# Shaping a minibinder against a bacterial dehydratase

The starting design was a 78-residue minibinder that laid a strand and a helix against 3-hydroxyacyl-[acyl-carrier-protein] dehydratase from Flavobacteriaceae. None of these binders was made or tested; all structures and binding effects are predictions.

Target sequence: MLTDFYQTERYQLHEGVLNATVKLNPQHDIFKGHFPNNPVMPGVCMLQIFKELSEQGLNKKLFIKECSNVKFMALINPETHSVLDIVIGISETEEGFKIKASATFDTITALKVSALLREQL

Starting binder: NFGGYYLVIPTPNGEIYAYYESDDDYAYIYASDKEESLKRKDEDDLIRLKVPRSDVKSREDIERLMLFLQQLIILQLQ

A model of the two together, with the target as the first chain:
């Protein structure tokens, strides 16, 4: 769980498609360490946000079982682009919840990923 | 094709064991907090990172992917 890392400003889950807007906290300690004087959103933190938004929409505790087709297409500097638009397609399968997720700022797609989330017992 | 490749990764909760393998289409990294699960390759006990084989051109690429998977696992434990 990412404490005080972001706030959800808009959230809708409709017919397996999650649309959210999140605002990053550029003062968070993660950005002080990643990297000093050059804050960059870590890719794993973005995946954690995708998982947490999916957990909220599904009202379940989940963990990332598999991460595939990860594409890092642009760096996110939280001081200049703190607002991210997130789209997550969610499908329930026998293996768990398959997601296809992307994060966008100013019409630039920064990250795309496919993942398998499973319910955490 | 690099063949088998092992890494032991320390975490606050112990060690994570990771193993790399590939086929013609994909590269895979498997990880578990149980070494014996990795030796058995029991997919139910493993967490997997799967990327196109073309994304892996060196051992440095494998190590970066293992570190990414390590960071993901550590973050999920929190």
């Amino acid at each position: 769980m990412l404490t005080d890392f972001y706030q959800t400003e808009r959230y809708q889950l409709h017919e397996g498609v999650l649309n959210a807007t999140v605002k990053l906290n550029p003062q968070h300690d993660i950005f002080k360490g990643h990297f000093p004087n050059n804050p960059v959103m870590p890719g794993v933190c973005m995946l954690q946000i995708f998982k947490e938004l999916s957990e909220q929409g599904l009202n379940k505790k989940l963990f990332i079982k598999e991460c595939s087709n990860v594409k890092f297409m642009a760096l996110i500097n939280p001081e200049t682009h703190s607002v991210l638009d997130i789209v997550i397609g969610i499908s329930e399968t026998e293996e768990g919840f398959k997601i296809k997720a992307s994060a966008t700022f100013d019409t630039i797609t920064a990250l795309k990923v496919s993942a398998l989330l499973r319910e955490q017992l | 094709n690099f063949g088998g490749y092992y890494l032991v990764i320390p975490t606050p909760n112990g060690e994570i064991y990771a193993y790399y393998e590939s086929d013609d289409d994909y590269a895979y990294i498997y990880a578990s907090d149980k070494e014996e699960s990795l030796k058995r390759k029991d997919e139910d006990d493993l967490i997997r990172l799967k990327v196109p084989r073309s994304d892996v051109k060196s051992r440095e690429d494998i190590e970066r992917l293992m570190l990414f998977l390590q960071q993901l696992i550590i973050l999920q434990l929190q």

The binder's fourth strand paired with the edge of a target strand, with binder Arg48 and Lys50 forming backbone hydrogen bonds to target Lys65, Cys67 and Asn69. The preceding binder loop also hydrogen-bonded to target Lys65. Alongside, the binder's second helix covered a largely hydrophobic patch that included target Val44, Leu47, Phe63 and Ile64.

## The paired strand and the helix

The first variant combined Leu49Phe and Gln76Tyr. Binder Leu49 had rested on target Cys67, while Gln76 lay against target Phe63 and Ile64 and hydrogen-bonded to the latter's backbone. The predicted verdict was greatly reduced binding. The variant could not be placed reliably on the target. Crowding by either ring, or loss of the glutamine's hydrogen bond, may have been responsible.

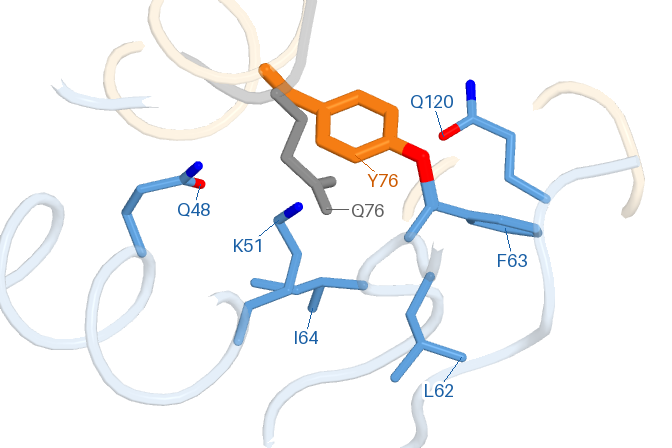
Gln76Tyr near target Lys51, Phe63 and Ile64, with the old side chain gray, the new one orange and target residues blue. Throughout, dashed lines are the polar contacts of just the one model drawn; some don't hold up in repeat predictions, and the text doesn't count them.

Leu49Asn and Gln78Leu changed the leucine on target Cys67 and a terminal residue that grazed target Met1. The complex was predicted to bind less tightly than the running best, still the starting design. Asn49 kept the Cys67 contact, and Leu78 found no lasting partner. A polar amide probably suited position 49 less well than leucine.

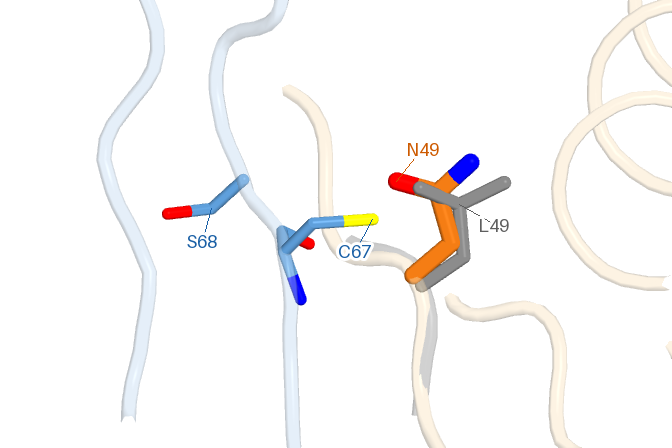
Leu49Asn beside target Cys67 and Ser68.

Phe68Val and Gln71Tyr altered the helix, where Phe68 had nestled among target Gly43, Val44, Leu47 and Phe72, and Gln71 touched target Val44. In predicted binding, the advantage went to the running best. No dependable pose emerged. Valine may have left the hydrophobic patch underfilled, though the added tyrosine could also have interfered.

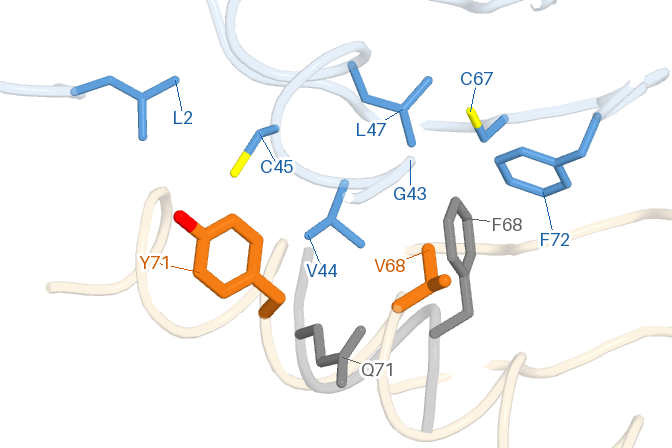
Phe68Val and Gln71Tyr with target Gly43, Val44, Leu47 and Phe72.

## Around target Phe63 and Lys65

Ser37Glu changed a residue with no steady target contact, and Ile47Val shortened one that brushed target Ile64 and Lys65. The computed verdict was essentially unchanged binding, and neither swap was kept. Glu37 stayed unengaged and Val47 made the same light contacts, suggesting that the missing carbon had contributed little.

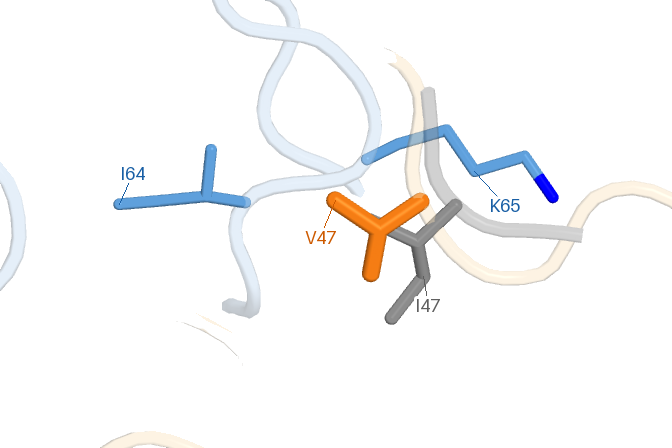
Ile47Val beside target Ile64 and Lys65.

Next came Val8Ser and Asp44Pro. Val8 lay outside the interface, while Asp44 shared a backbone hydrogen bond with target Lys65. This complex was predicted to bind more tightly, and the variant became the running best. Pro44 retained the bond, Ser8 made no steady contact, and binder Ile47 now settled on target Phe63. Proline may have stiffened the loop, or Ser8 may have adjusted the fold; the contacts did not distinguish the two.

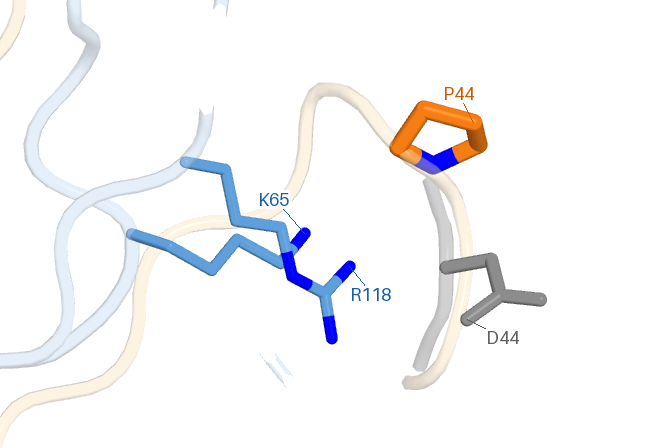
Asp44Pro with target Lys65 and Arg118.

Glu43Gln and Ile47Gln replaced a loop residue with a backbone hydrogen bond to target Lys65 and the isoleucine on target Phe63. The modelled comparison favored the running best. Gln43 preserved the bond, but Gln47 lay against target Lys65 instead of Phe63. Position 47 plausibly preferred a hydrophobic side chain, although removing a negative charge near the lysine could also have cost something.

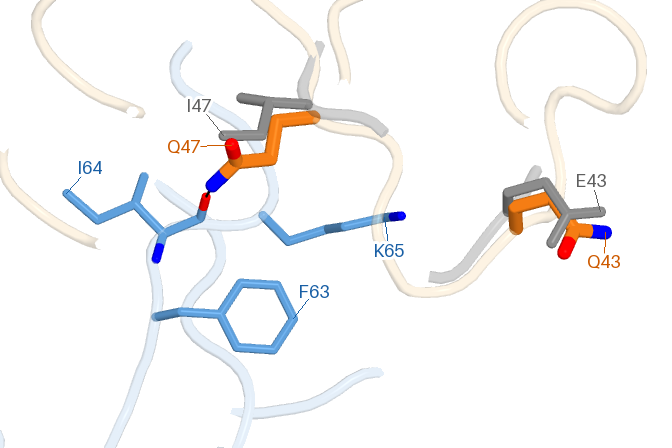
Ile47Gln and Glu43Gln with target Phe63, Ile64 and Lys65.

Asp45Asn was paired with Ile73Leu. Asp45 had only skimmed target Lys65, and Ile73, on the helix, had no regular partner. The verdict was improved predicted binding, so both swaps were carried forward. Leu73 now pressed on target Phe63, which Asn45 grazed. Binder Ile47 shifted to target Ile64 and Lys65, and binder Leu72 reached target Val44. Leucine's different branching may have let it cover the aromatic ring, though its effect was not isolated.

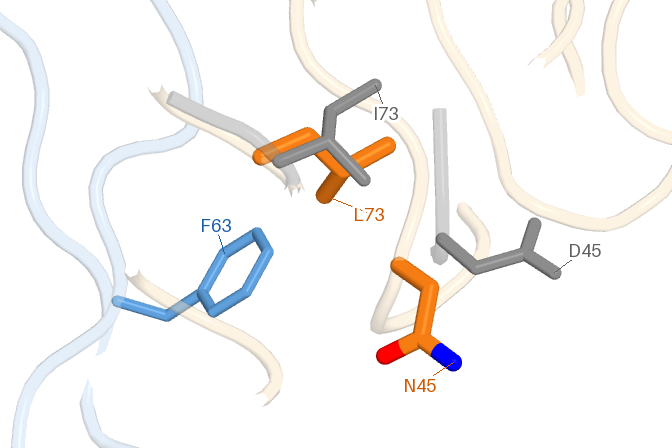
Asp45Asn and Ile73Leu around target Phe63.

## The strand edge and its flanking loops

Arg48Glu and Asp55Leu changed residues that formed salt bridges, Arg48 with target Glu66 and Asp55 with target Lys71. The complex was expected to bind far less tightly than the running best. Glu48 kept the backbone pairing but put a negative charge beside Glu66. Leu55 lost touch with the target, and binder Leu72 left target Val44. Charge repulsion on top of the lost bridges was the likely cause.

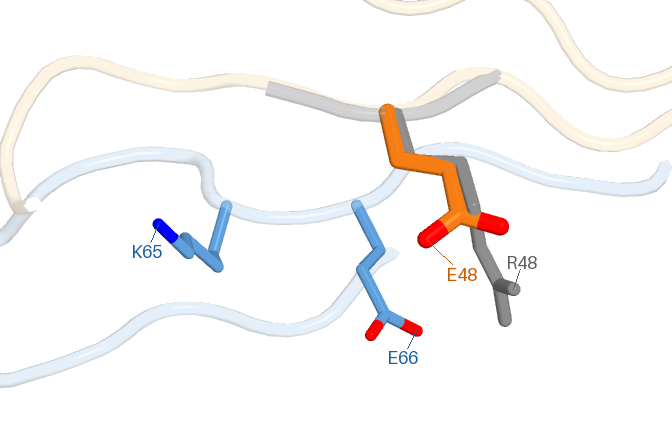
Arg48Glu beside target Lys65 and Glu66.

Ile29Val, away from the interface, came with Pro44Asp, which reverted a proline by then only lightly touching target Phe63 and Lys65. Predicted binding was about a tie, so the running best kept Ile29 and Pro44. Asp44 made a backbone hydrogen bond with target Lys65, and Val29 stayed out of contact. Proline therefore seemed dispensable in this setting.

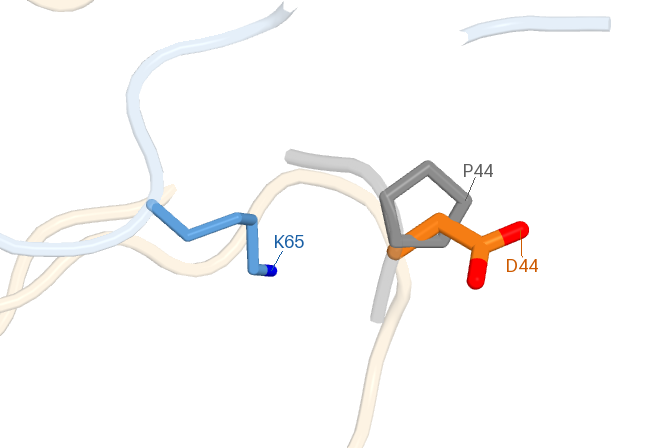
Pro44Asp beside target Lys65.

Arg48Tyr and Leu49Phe put aromatic rings where the binder had bridged to target Glu66 and touched target Cys67. The computed verdict was reduced binding. Tyr48 held the backbone pairing and lay on Glu66 without a salt bridge, while Phe49 extended its reach to target Val70. Binder Lys41 gained a backbone hydrogen bond with target Lys65, and Ile47 moved back to target Phe63. The rings may have fitted poorly despite the new contacts.

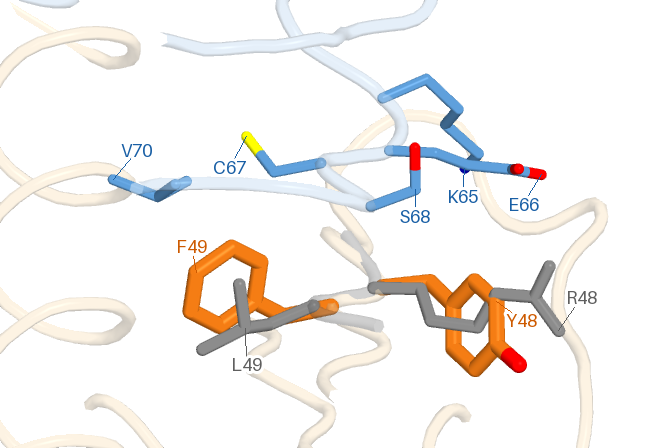
Arg48Tyr and Leu49Phe with target Glu66, Cys67 and Val70.

Leu46Ile and Lys50Leu changed residues engaged in backbone hydrogen bonds, with target Lys65 and Cys67 respectively. The complex was predicted to bind about as tightly as the running best, which stayed in place. Both bonds survived, and Leu50 added contact with target Glu66. These positions probably contributed mostly through the main chain.

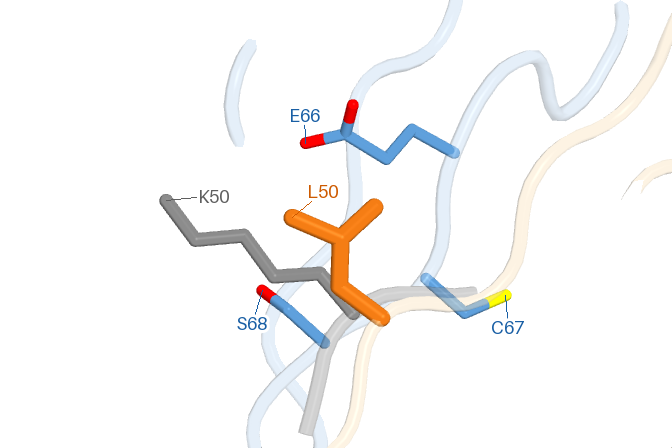
Lys50Leu with target Glu66, Cys67 and Ser68.

Asn45Ile and Leu49Glu replaced the asparagine grazing target Phe63 and the leucine on target Cys67. The running best had a large advantage in predicted binding. The variant had no trustworthy bound arrangement. One reasonable inference is that glutamate was costly at position 49, since a charge pays heavily for leaving water, but Ile45 may have contributed.

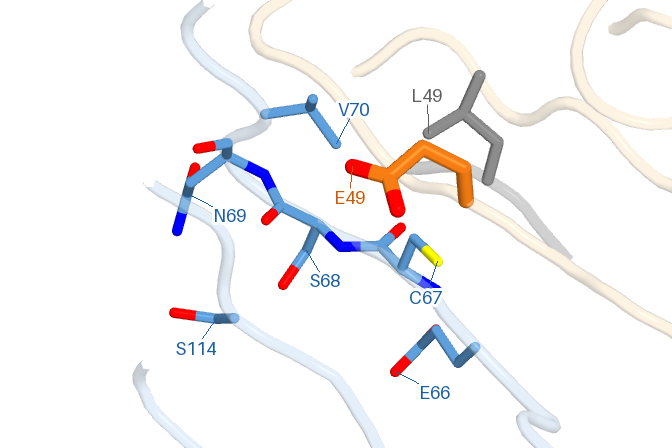
Leu49Glu, laid onto the earlier design's pose, near target Cys67, Ser68 and Val70.

Leu49Phe then appeared with Lys50Tyr. Both old residues had met target Cys67, Leu49 by packing and Lys50 through its backbone. The modelled verdict was weaker binding. Those contacts persisted, while Phe49 added target Val70 and Tyr50 leaned on target Glu66 and Ser68. The contacts did not explain the loss. Every variant with Phe49 had fared worse, which cast suspicion on that ring, although it was never tried alone.

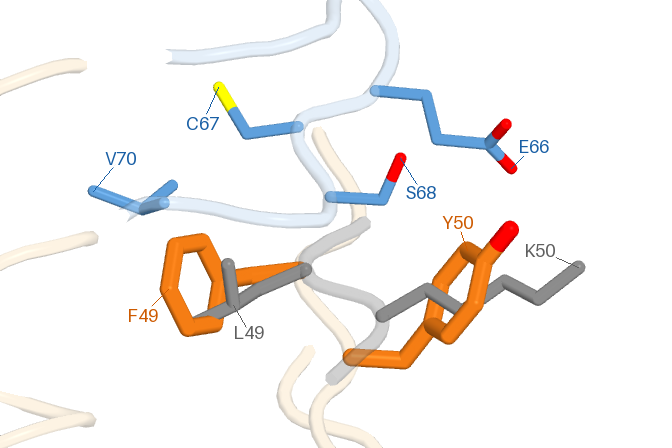
Lys50Tyr and Leu49Phe with target Glu66, Cys67, Ser68 and Val70.

Asn45Glu and Arg48Asn altered the light contact with target Phe63 and the salt bridge to target Glu66. The complex was predicted to bind less tightly than the running best. Glu45 still grazed Phe63. Asn48 maintained the strand pairing, touched Glu66 and added a hydrogen bond to the backbone of target Lys65, but the bridge was gone. Together the swaps made this stretch more negative, which may have been unfavorable near Glu66.

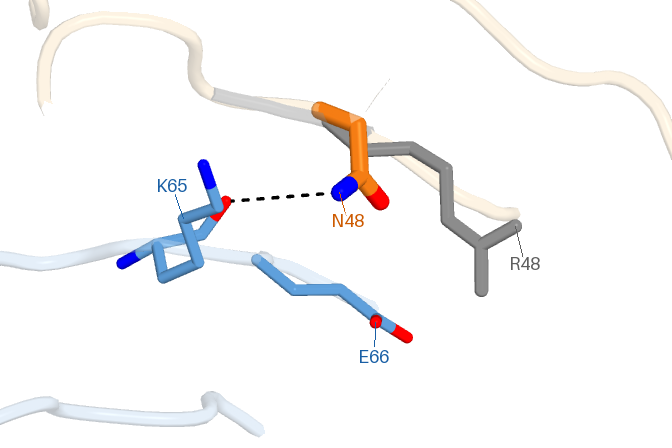
Arg48Asn beside target Lys65 and Glu66.

Ile29Val and Ile47Val trimmed one isoleucine outside the interface and another resting on target Ile64 and Lys65. The computed binding comparison was roughly a tie, and neither swap was adopted. Val29 remained unengaged, Val47 kept only Lys65, and binder Leu72 lost target Val44. The lost contacts apparently mattered little here.

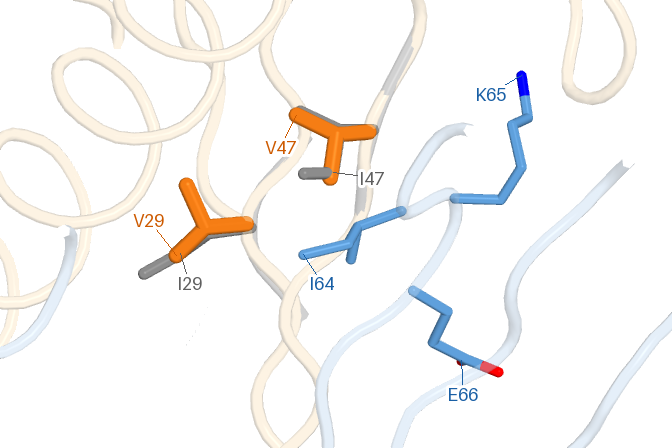
Ile47Val and Ile29Val, shown with target Ile64, Lys65 and Glu66.

Ile47Met and Arg48Asn changed the isoleucine on target Ile64 and Lys65 and the arginine bridging to target Glu66. The predicted verdict was improved binding, and the variant became the running best. Met47 lay across target Phe63 and Ile64, Asn48 kept the backbone pairing and its contact with Glu66, and binder Gln76 gained a hydrogen bond to target Lys51. Methionine's long, flexible side chain may have packed well enough to offset the missing bridge. Asn48 had fared worse alongside Glu45, so its own contribution remained uncertain.

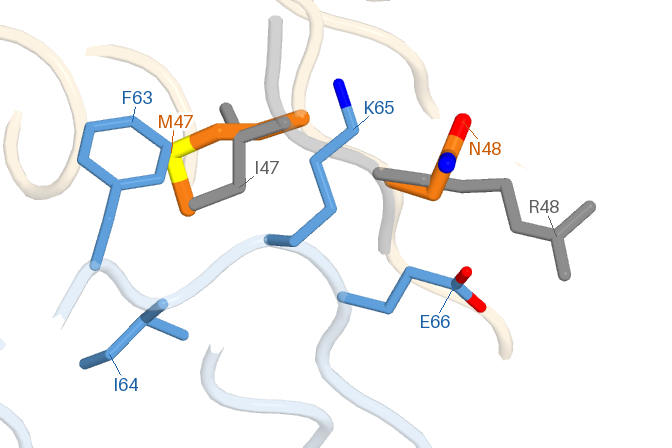
Arg48Asn and Ile47Met with target Phe63, Ile64, Lys65 and Glu66.

## The whole interface

The best design overall carried Val8Ser, Asp44Pro, Asp45Asn, Ile47Met, Arg48Asn and Ile73Leu. It was predicted to bind far better than the start, with a confidently modelled interface.

Final binder: NFGGYYLSIPTPNGEIYAYYESDDDYAYIYASDKEESLKRKDEPNLMNLKVPRSDVKSREDIERLMLFLQQLLILQLQ

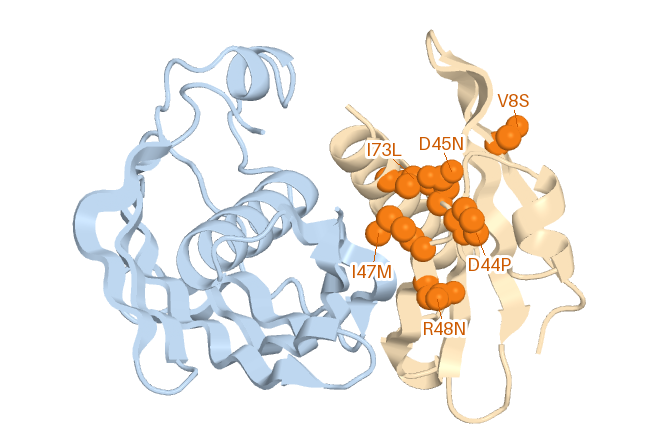
The final complex, with the target pale blue, the binder pale orange and side chains that differ from the start as orange spheres.

The predictions favored a binder that paired the backbone of positions 48 and 50 with target Lys65, Cys67 and Asn69. Along that strand, they favored a hydrophobic residue at 47, with methionine in the best design, and leucine at 49, where aromatic, polar and acidic replacements all appeared in poorer variants. Position 48 could carry arginine or, alongside Met47, asparagine, and position 50 tolerated lysine or leucine. In the flanking loops, binder Glu43 and Leu46 kept backbone hydrogen bonds with target Lys65, and Asp55 paired with target Lys71.

On the helix, the favored arrangement placed binder Phe68 and Leu72 over target Val44 and Leu47, Leu73 on target Phe63, and Leu75 on target Gln48. Binder Gln76 supplied an amide for hydrogen bonds to target Lys51 and the Ile64 backbone.

The predictions argued against glutamate at binder positions 48 or 49, aromatic rings across 48 to 50, a smaller residue at 68, and tyrosine at 71 or 76. Because the swaps always came in pairs, each of these single-position preferences remains an inference.